# A nanobody against ferrous iron transport protein A

The starting design is a 126-residue nanobody that lays its CDR3 along an exposed strand of ferrous iron transport protein A from a Clostridiaceae bacterium, with CDR2 resting on a neighbouring hairpin. All structures here are models, so every effect on binding is a prediction rather than a measurement.

Target sequence: MVPLTCIKPGEECKILRVVGKDNLRSHLKDMGFVPGSSIQLICANCDNVICKLKNTRIAIDQDIARKIMV

Starting nanobody: QVQLQESGGGLVQAGGSLRLSCAASGGTISDLASAWFRQAPGKAREFAAGITSRRDATDYEDSVKGRFTISRDNAKNTMYLQMNSLKPEDTAVYYCAAVEHKGIFIFDSSYEYKYWGKGTQVTVSS

In silico complex, binder last:
Amino acid sequence: MVPLTCIKPGEECKILRVVGKDNLRSHLKDMGFVPGSSIQLICANCDNVICKLKNTRIAIDQDIARKIMV
Amino acid sequence: QVQLQESGGGLVQAGGSLRLSCAASGGTISDLASAWFRQAPGKAREFAAGITSRRDATDYEDSVKGRFTISRDNAKNTMYLQMNSLKPEDTAVYYCAAVEHKGIFIFDSSYEYKYWGKGTQVTVSS
């Protein structure tokens, strides 16, 4: 189990869980970041991650992306 | 307060190239997540390319990937869309759009973007 920020661009994996404070976890859950969902990393840099979740592109700060375990 | 102005549209033959510019004022382009959307006649506005704030993470709609390149010149406060190998189906009004940095957002949804240009017409003839 690793943070989303540790996978390589182009890789597809399943979300295992989301960690962090209740507000953040609830917001991520509402956007579809839930256990079992497939997520593909598109692009990442030092500050940002772009991923694909259910045909939408979601941009996420690195510190938030680290809370998404895959 | 942020204002966006597109330029660089026009008529071009299939296989040709154009570079669109989106000049920003009233804000700093590097602090904004930015994107190009396009709208062909009779169709919904669709995402073409986007670039995150600060550091340049980018993505593209599948039909333009490998042909279009989004970039930013922070010294000129301007975002660009380099369009190569143009096809007649690329004919559309191209809009630049931007929004203040968010920790997480739906990058390819037009509803996420607050600031919009008026659009520039790109017409690709066969």

Residues are numbered sequentially along each chain, without an antibody numbering scheme. The binder's Gly103, Phe105 and Phe107 form backbone hydrogen bonds with the target's Asp61, Ala59 and Arg57, respectively, much as strands pair in a sheet. Binder Ile104 sits against a hydrophobic patch of target Met31, Phe33, Ile58 and Ile60. The binder's Asp59, Asp62 and Asp108 form salt bridges with target Arg57, while CDR2 covers the target hairpin from Ile42 to Ile50.

Each mutant is compared with the parent, the best design up to that point.

## CDR3 along the target strand

Gly103Phe leaves predicted affinity essentially unchanged. Glycine offers only its backbone hydrogen bond to target Asp61. Phenylalanine keeps that bond and lays its ring against target Asp61 and Ile64, while binder Ala57 gains contact with target Cys43. There is evidently room for a ring, but the extra surface brings no clear reward, and glycine stays.

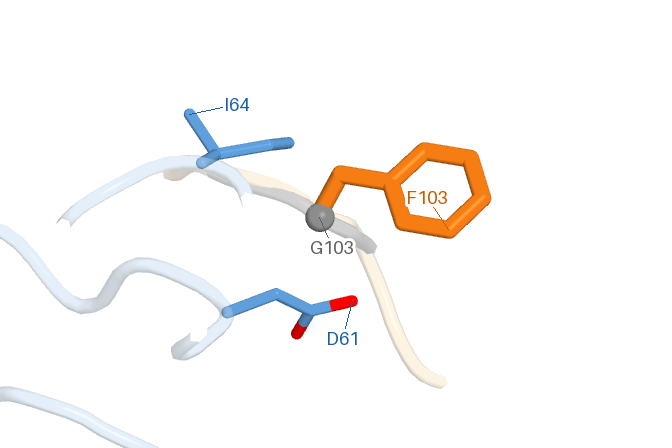
Gly103Phe beside target Asp61 and Ile64, with the old side chain in gray, the new one in orange and target residues in blue. Each close-up shows one of several predicted models, with close polar atoms joined by dashes; a bond that most other predictions lack is treated as absent in the text.

Ile106Ala also ranks level with the parent. Isoleucine leans on target Met31, whereas alanine only grazes Met31 and target residues 56 to 58. Binder Lys65 also comes near the like-charged target Arg57. The isoleucine's hydrophobic contact appears to contribute little, though it is retained.

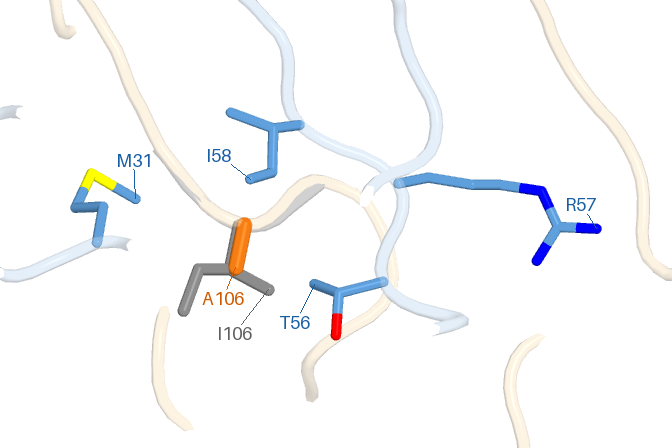
Ile106Ala with target Met31, Thr56, Arg57 and Ile58.

With Phe107Gln, predicted affinity falls sharply. The parent's ring lies against target Ile50, Arg57, Ile58 and Ala59, and its backbone bonds to Arg57. The mutant cannot be placed on the target with confidence, so its contacts are unknown. A plausible reading is that this largely nonpolar site cannot repay a polar amide for the water it must shed.

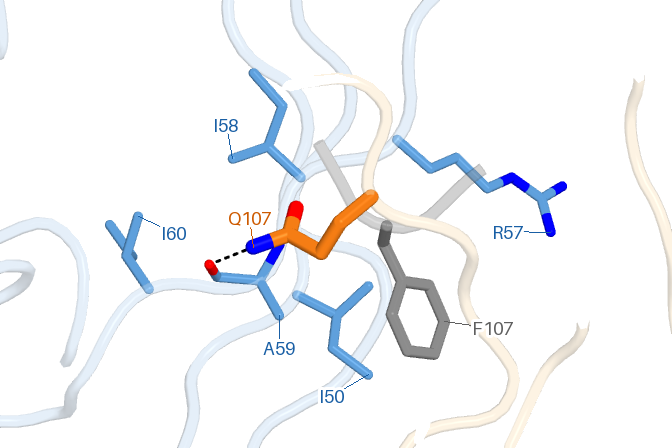
Phe107Gln with target Ile50 and the stretch from Arg57 to Ile60.

## Around the target's Arg57

Asp59Asn, in CDR2, comes out behind in the prediction. Both side chains touch target Ile42, Ile50 and Arg57, but the salt bridge to Arg57 becomes a hydrogen bond from a neutral amide. Binder Phe47 also loses contact with that arginine and binder Phe107 with target Ile58, while binder Ile106 reaches target Thr56. Since aspartate and asparagine are nearly the same shape, the missing charge is the likely cause.

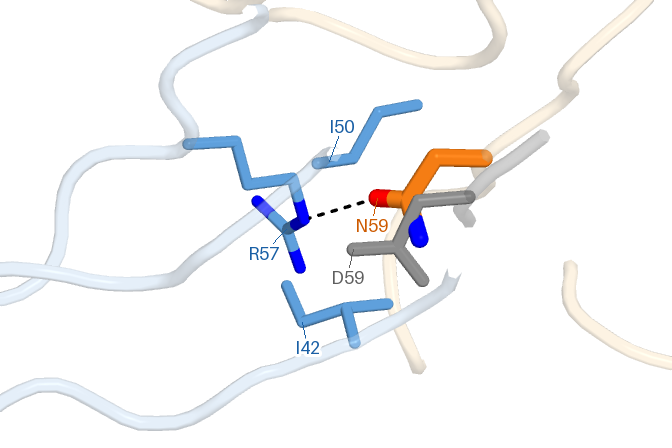
Asp59Asn with target Ile42, Ile50 and Arg57.

Phe107Met ranks better and becomes the parent. Methionine keeps the backbone bond to target Arg57 and the side-chain contacts with Ile50 and Arg57, but gives up the ring's contacts with Ile58 and Ala59. Elsewhere, binder Ser53 gains a backbone hydrogen bond to target Asn48. Taken with the glutamine mutant, this suggests that the site needs a nonpolar side chain, and that a flexible one may settle in more comfortably than a rigid ring.

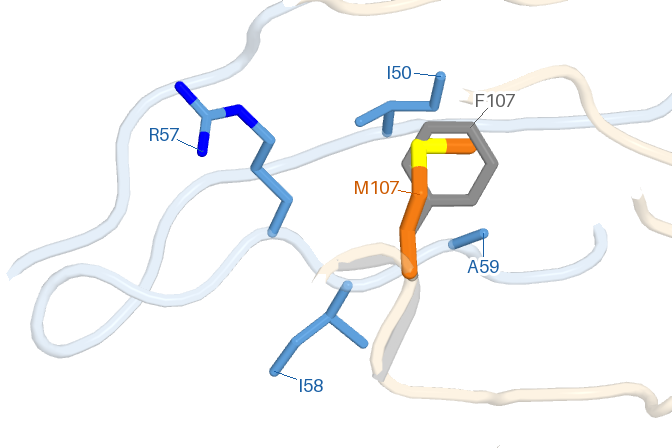
Phe107Met with target Ile50, Arg57, Ile58 and Ala59.

## CDR2 between the hairpin and Arg57

Thr52Trp falls far behind in the prediction. Threonine hydrogen-bonds to target Asn48 and nestles against Asn48 and Ile50. Tryptophan still touches Asn48 and extends to target Ala59, but the hydrogen bond and the Ile50 contact are gone, as is the bond from binder Ser53. The indole is probably too large for a place that suits a small hydroxyl-bearing side chain, and threonine stays.

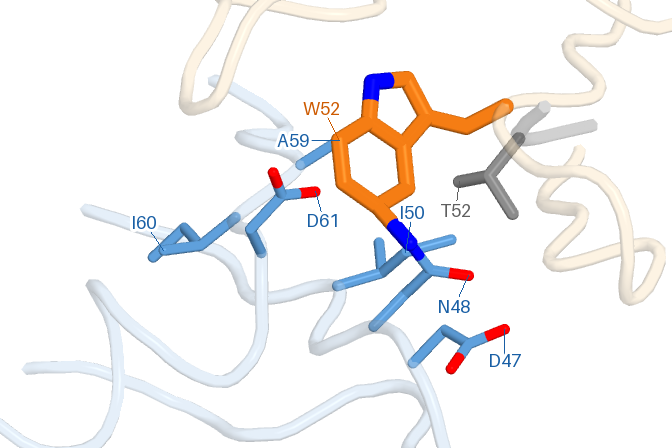
Thr52Trp among target Asp47, Asn48, Ile50 and Ala59 to Asp61.

Asp59Glu makes no clear difference to the ranking. The longer acid preserves the salt bridge to target Arg57 and the contact with Ile50, while losing target Ile42 and binder Ser53's bond to Asn48. Charge seems to matter more here than exact length. The parent keeps aspartate.

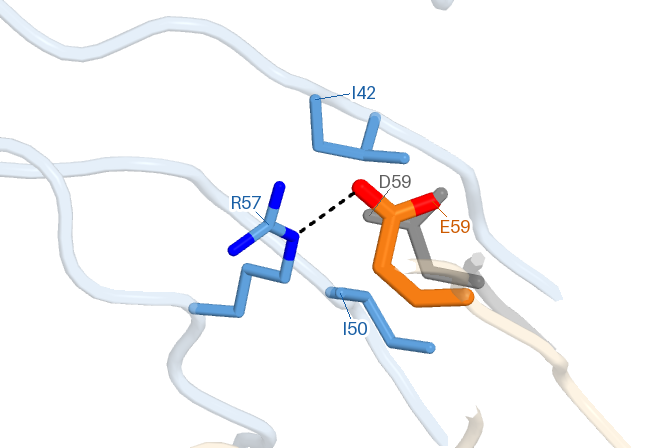
Asp59Glu with target Ile42, Ile50 and Arg57.

Predicted affinity holds steady with Ser53Ala. Serine makes a backbone hydrogen bond to target Asn48, which alanine merely brushes. That bond therefore looks dispensable, and it is unlikely to explain the earlier gain from methionine. The mutation is not carried forward.

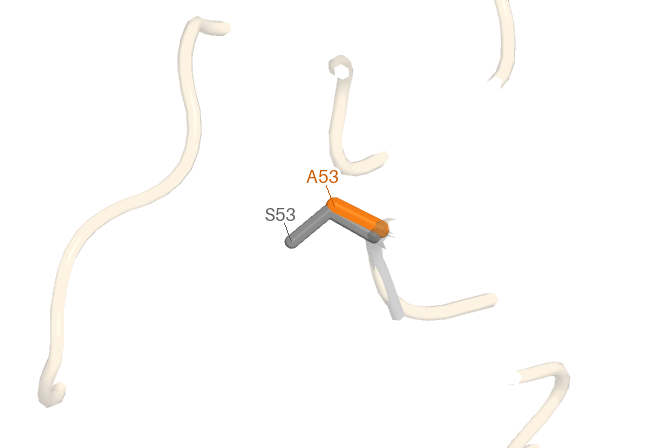
Ser53Ala, with no target residue close enough to be drawn.

Asp59Trp ranks much worse than the parent. The indole touches target Ile42 and Arg57, but cannot form the salt bridge and loses Ile50. The disturbance spreads to the binder's framework, where Phe47 loses its contact with target Arg57 and Tyr60 its backbone hydrogen bond to it. Binder Ser53's bond goes too, and a new contact between binder Ile106 and target Thr56 does not compensate. Added bulk seems to compound the loss of charge.

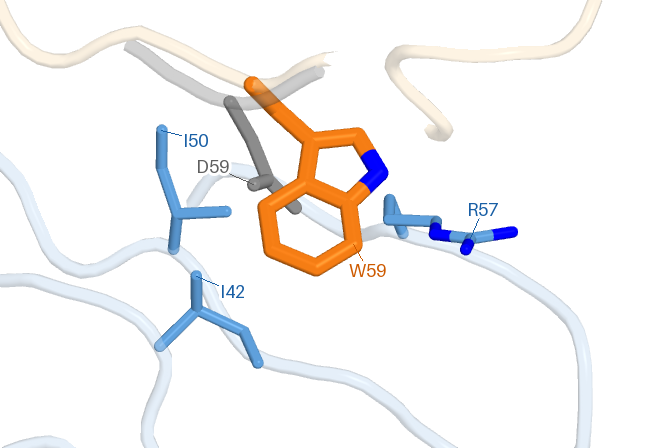
Asp59Trp with target Ile42, Ile50 and Arg57.

## The centre of CDR3 and the acidic cluster

Phe105Tyr comes out ahead in the prediction and joins Met107 in the parent. Tyrosine, like phenylalanine, rests against target Ala59 and forms a backbone hydrogen bond with it. The added hydroxyl has no evident partner on the target, and binder Ser53's bond to Asn48 disappears, so the contacts do not explain the gain. A hydroxyl might suit a ring edge that faces water, but that is conjecture.

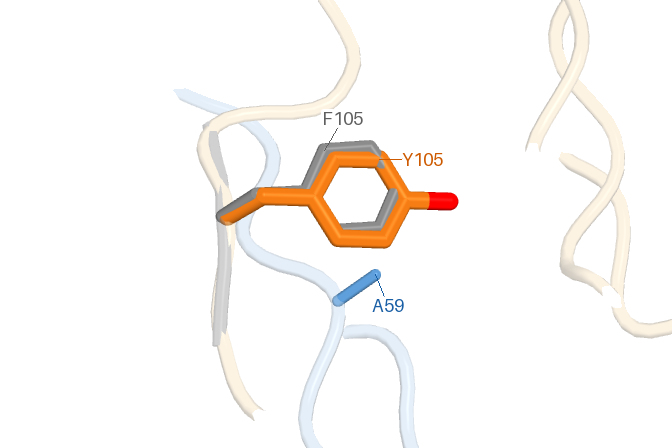
Phe105Tyr beside target Ala59.

When Asp59Trp is made in this new parent, predicted affinity falls. Tryptophan again touches target Ile42 and Arg57 at the expense of the salt bridge and the Ile50 contact. Binder Phe47 loses Arg57, and in CDR2, Thr52 loses target Ile50 and Arg55 loses target Asn45. The penalty is smaller than before, but both backgrounds favor an acid, and aspartate remains.

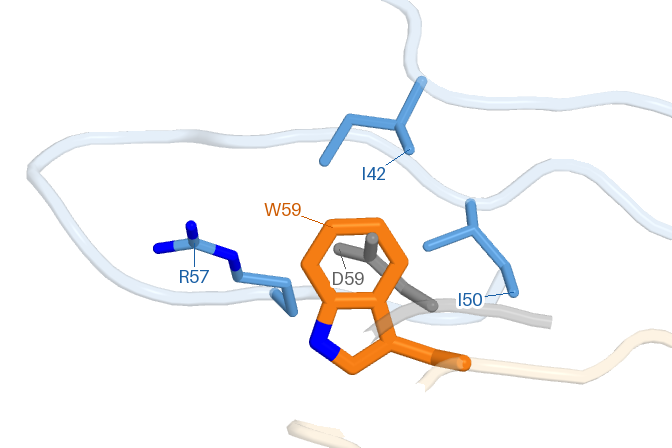
Asp59Trp in the Tyr105 parent, with target Ile42, Ile50 and Arg57.

## The tip of CDR2 and the target hairpin

Asp56Gly ranks better and is carried forward. Neither residue does more than skim target Asn45, so the effect is probably indirect. Binder Arg55 trades its contact with Asn45 for a backbone hydrogen bond to target Asp47, and binder Glu61 loses a salt bridge to target Arg57 that the parent had. Glycine can adopt backbone angles that strain other residues, which may let the CDR2 turn fit the hairpin more easily.

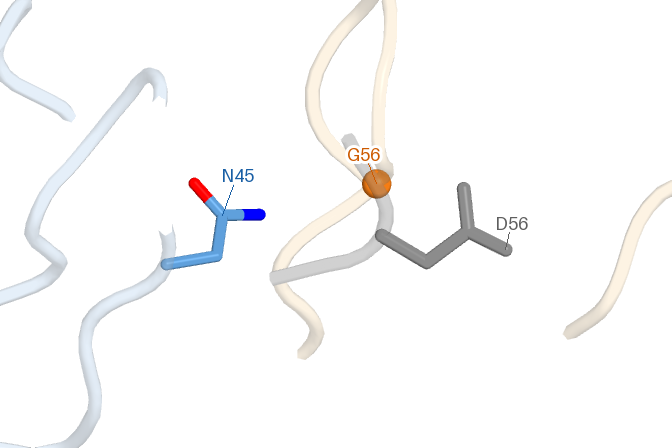
Asp56Gly near target Asn45.

With Ala57Leu, predicted affinity rises, and this mutant becomes the parent. The binder's alanine reaches only target Ile50. Leucine spreads across both strands of the hairpin, touching Cys43, Ala44, Asn45, Asn48, Val49 and Ile50. Binder Arg54 also gains a salt bridge to target Asp47, although binder Thr52 loses Ile50 and binder Asp59 loses target Ile42. The branched hydrophobic side chain appears to fill space that the methyl group left empty.

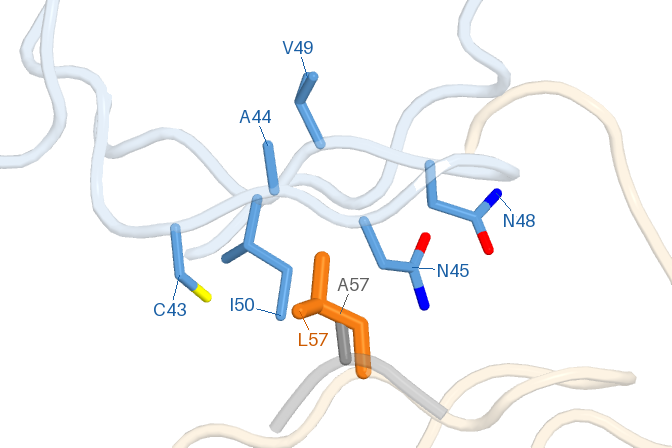
Ala57Leu against target Cys43 to Asn45 and Asn48 to Ile50.

Gly56Gln comes out behind in the prediction. Glutamine, like glycine, has only marginal contact with target Asn45, yet its neighbours suffer: binder Thr52 loses both its hydrogen bond and its packing with target Asn48, and binder Arg54 loses its salt bridge to Asp47. Glycine has now outranked both an acidic and a neutral side chain, which points to loop shape more than charge. It stays in the parent.

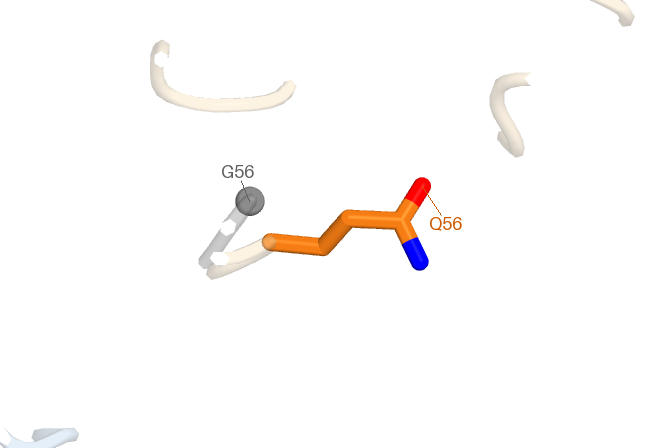
Gly56Gln, with no target residue near enough to be shown.

Leu57Pro ranks worse, so leucine is kept. Proline still meets target Cys43, Asn45, Asn48 and Ile50, but no longer Ala44 or Val49. Binder Arg54 and Arg55 both lose interactions with target Asp47, and Arg55 makes a backbone hydrogen bond to target Asn45 instead. Proline covers less of the hairpin, as alanine did, and its constrained backbone may also redirect the loop.

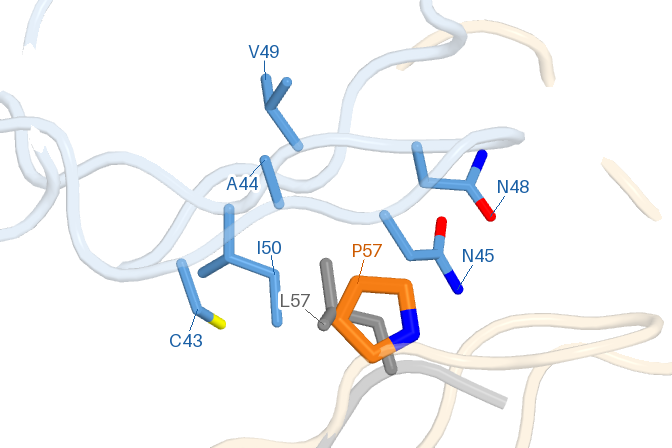
Leu57Pro against target Cys43 to Asn45 and Asn48 to Ile50.

Arg54Lys comes out even with the parent in the prediction. Lysine retains the positive charge and still touches target Asp47, but does not form arginine's salt bridge. That bridge seems to be worth little, as is common for ion pairs near water, and its loss alone is unlikely to explain the two preceding mutants. Arginine is retained.

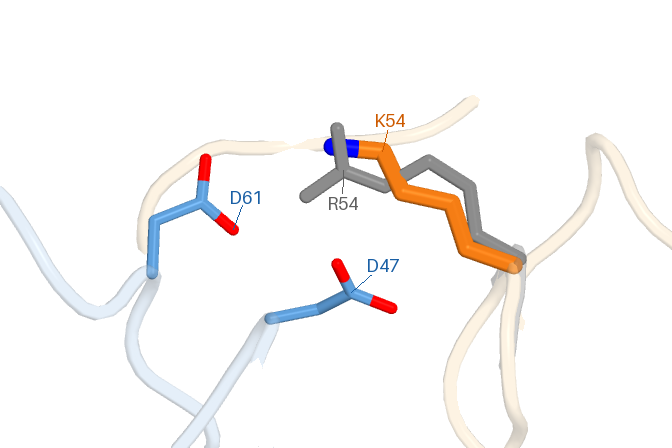
Arg54Lys with target Asp47 and Asp61.

Thr58Ser leaves the ranking about where it was. Both residues lie at the fringe of target Cys43 and Ile50, so removing a methyl group changes little directly. The salt bridge from binder Arg54 to target Asp47 disappears again without clear cost, and the parent keeps threonine.

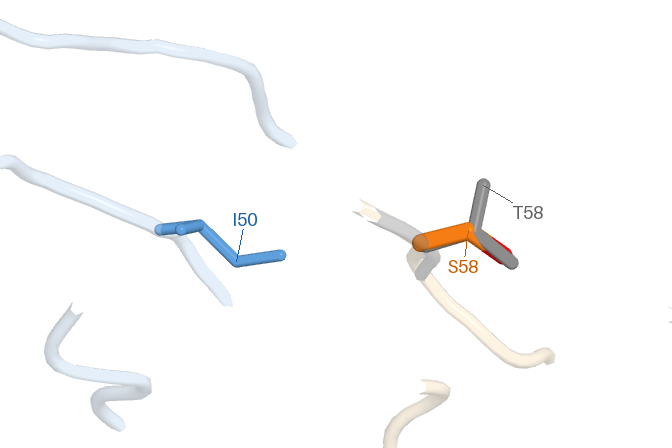
Thr58Ser near target Ile50.

## The assembled interface

The best design overall is Asp56Gly/Ala57Leu/Phe105Tyr/Phe107Met. It comes out far ahead of the starting nanobody in the prediction, and its interface is modelled with confidence.

Final nanobody: QVQLQESGGGLVQAGGSLRLSCAASGGTISDLASAWFRQAPGKAREFAAGITSRRGLTDYEDSVKGRFTISRDNAKNTMYLQMNSLKPEDTAVYYCAAVEHKGIYIMDSSYEYKYWGKGTQVTVSS

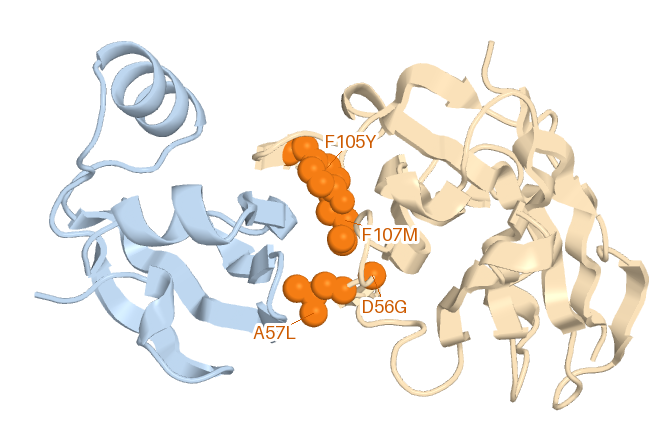
The final complex, with the target in pale blue, the binder in pale orange and the side chains that differ from the start as orange spheres.

## What the target asks of a binder

The predictions favor a CDR3 that pairs its backbone with the target strand from Arg57 to Asp61. Along it, binder position 107 needs a nonpolar side chain against target Ile50 and Arg57, with methionine preferred to phenylalanine, and position 105 does better with tyrosine than phenylalanine. Binder Ile104 continues to cover the hydrophobic patch around target Met31, though no mutant tests its importance.

Target Arg57 calls for negative charge. Aspartate or glutamate serves at binder position 59, and in the final model the binder's Glu61, Asp62 and Asp108 also form salt bridges with this arginine. At the hairpin, the predictions favor a small hydrogen-bonding threonine at binder position 52, glycine in the turn at 56, and leucine across the strands at 57.

The choices to avoid are a polar amide at binder position 107, an uncharged residue at 59, a bulky ring at 52 or 59, aspartate or glutamine at 56, and proline at 57. Binder positions 53, 54, 58, 103 and 106 tolerate the substitutions tried. Added contact does not by itself raise predicted affinity: the modelled gains come from a good fit to the hairpin and strand, with the charge pairing at target Arg57 kept intact.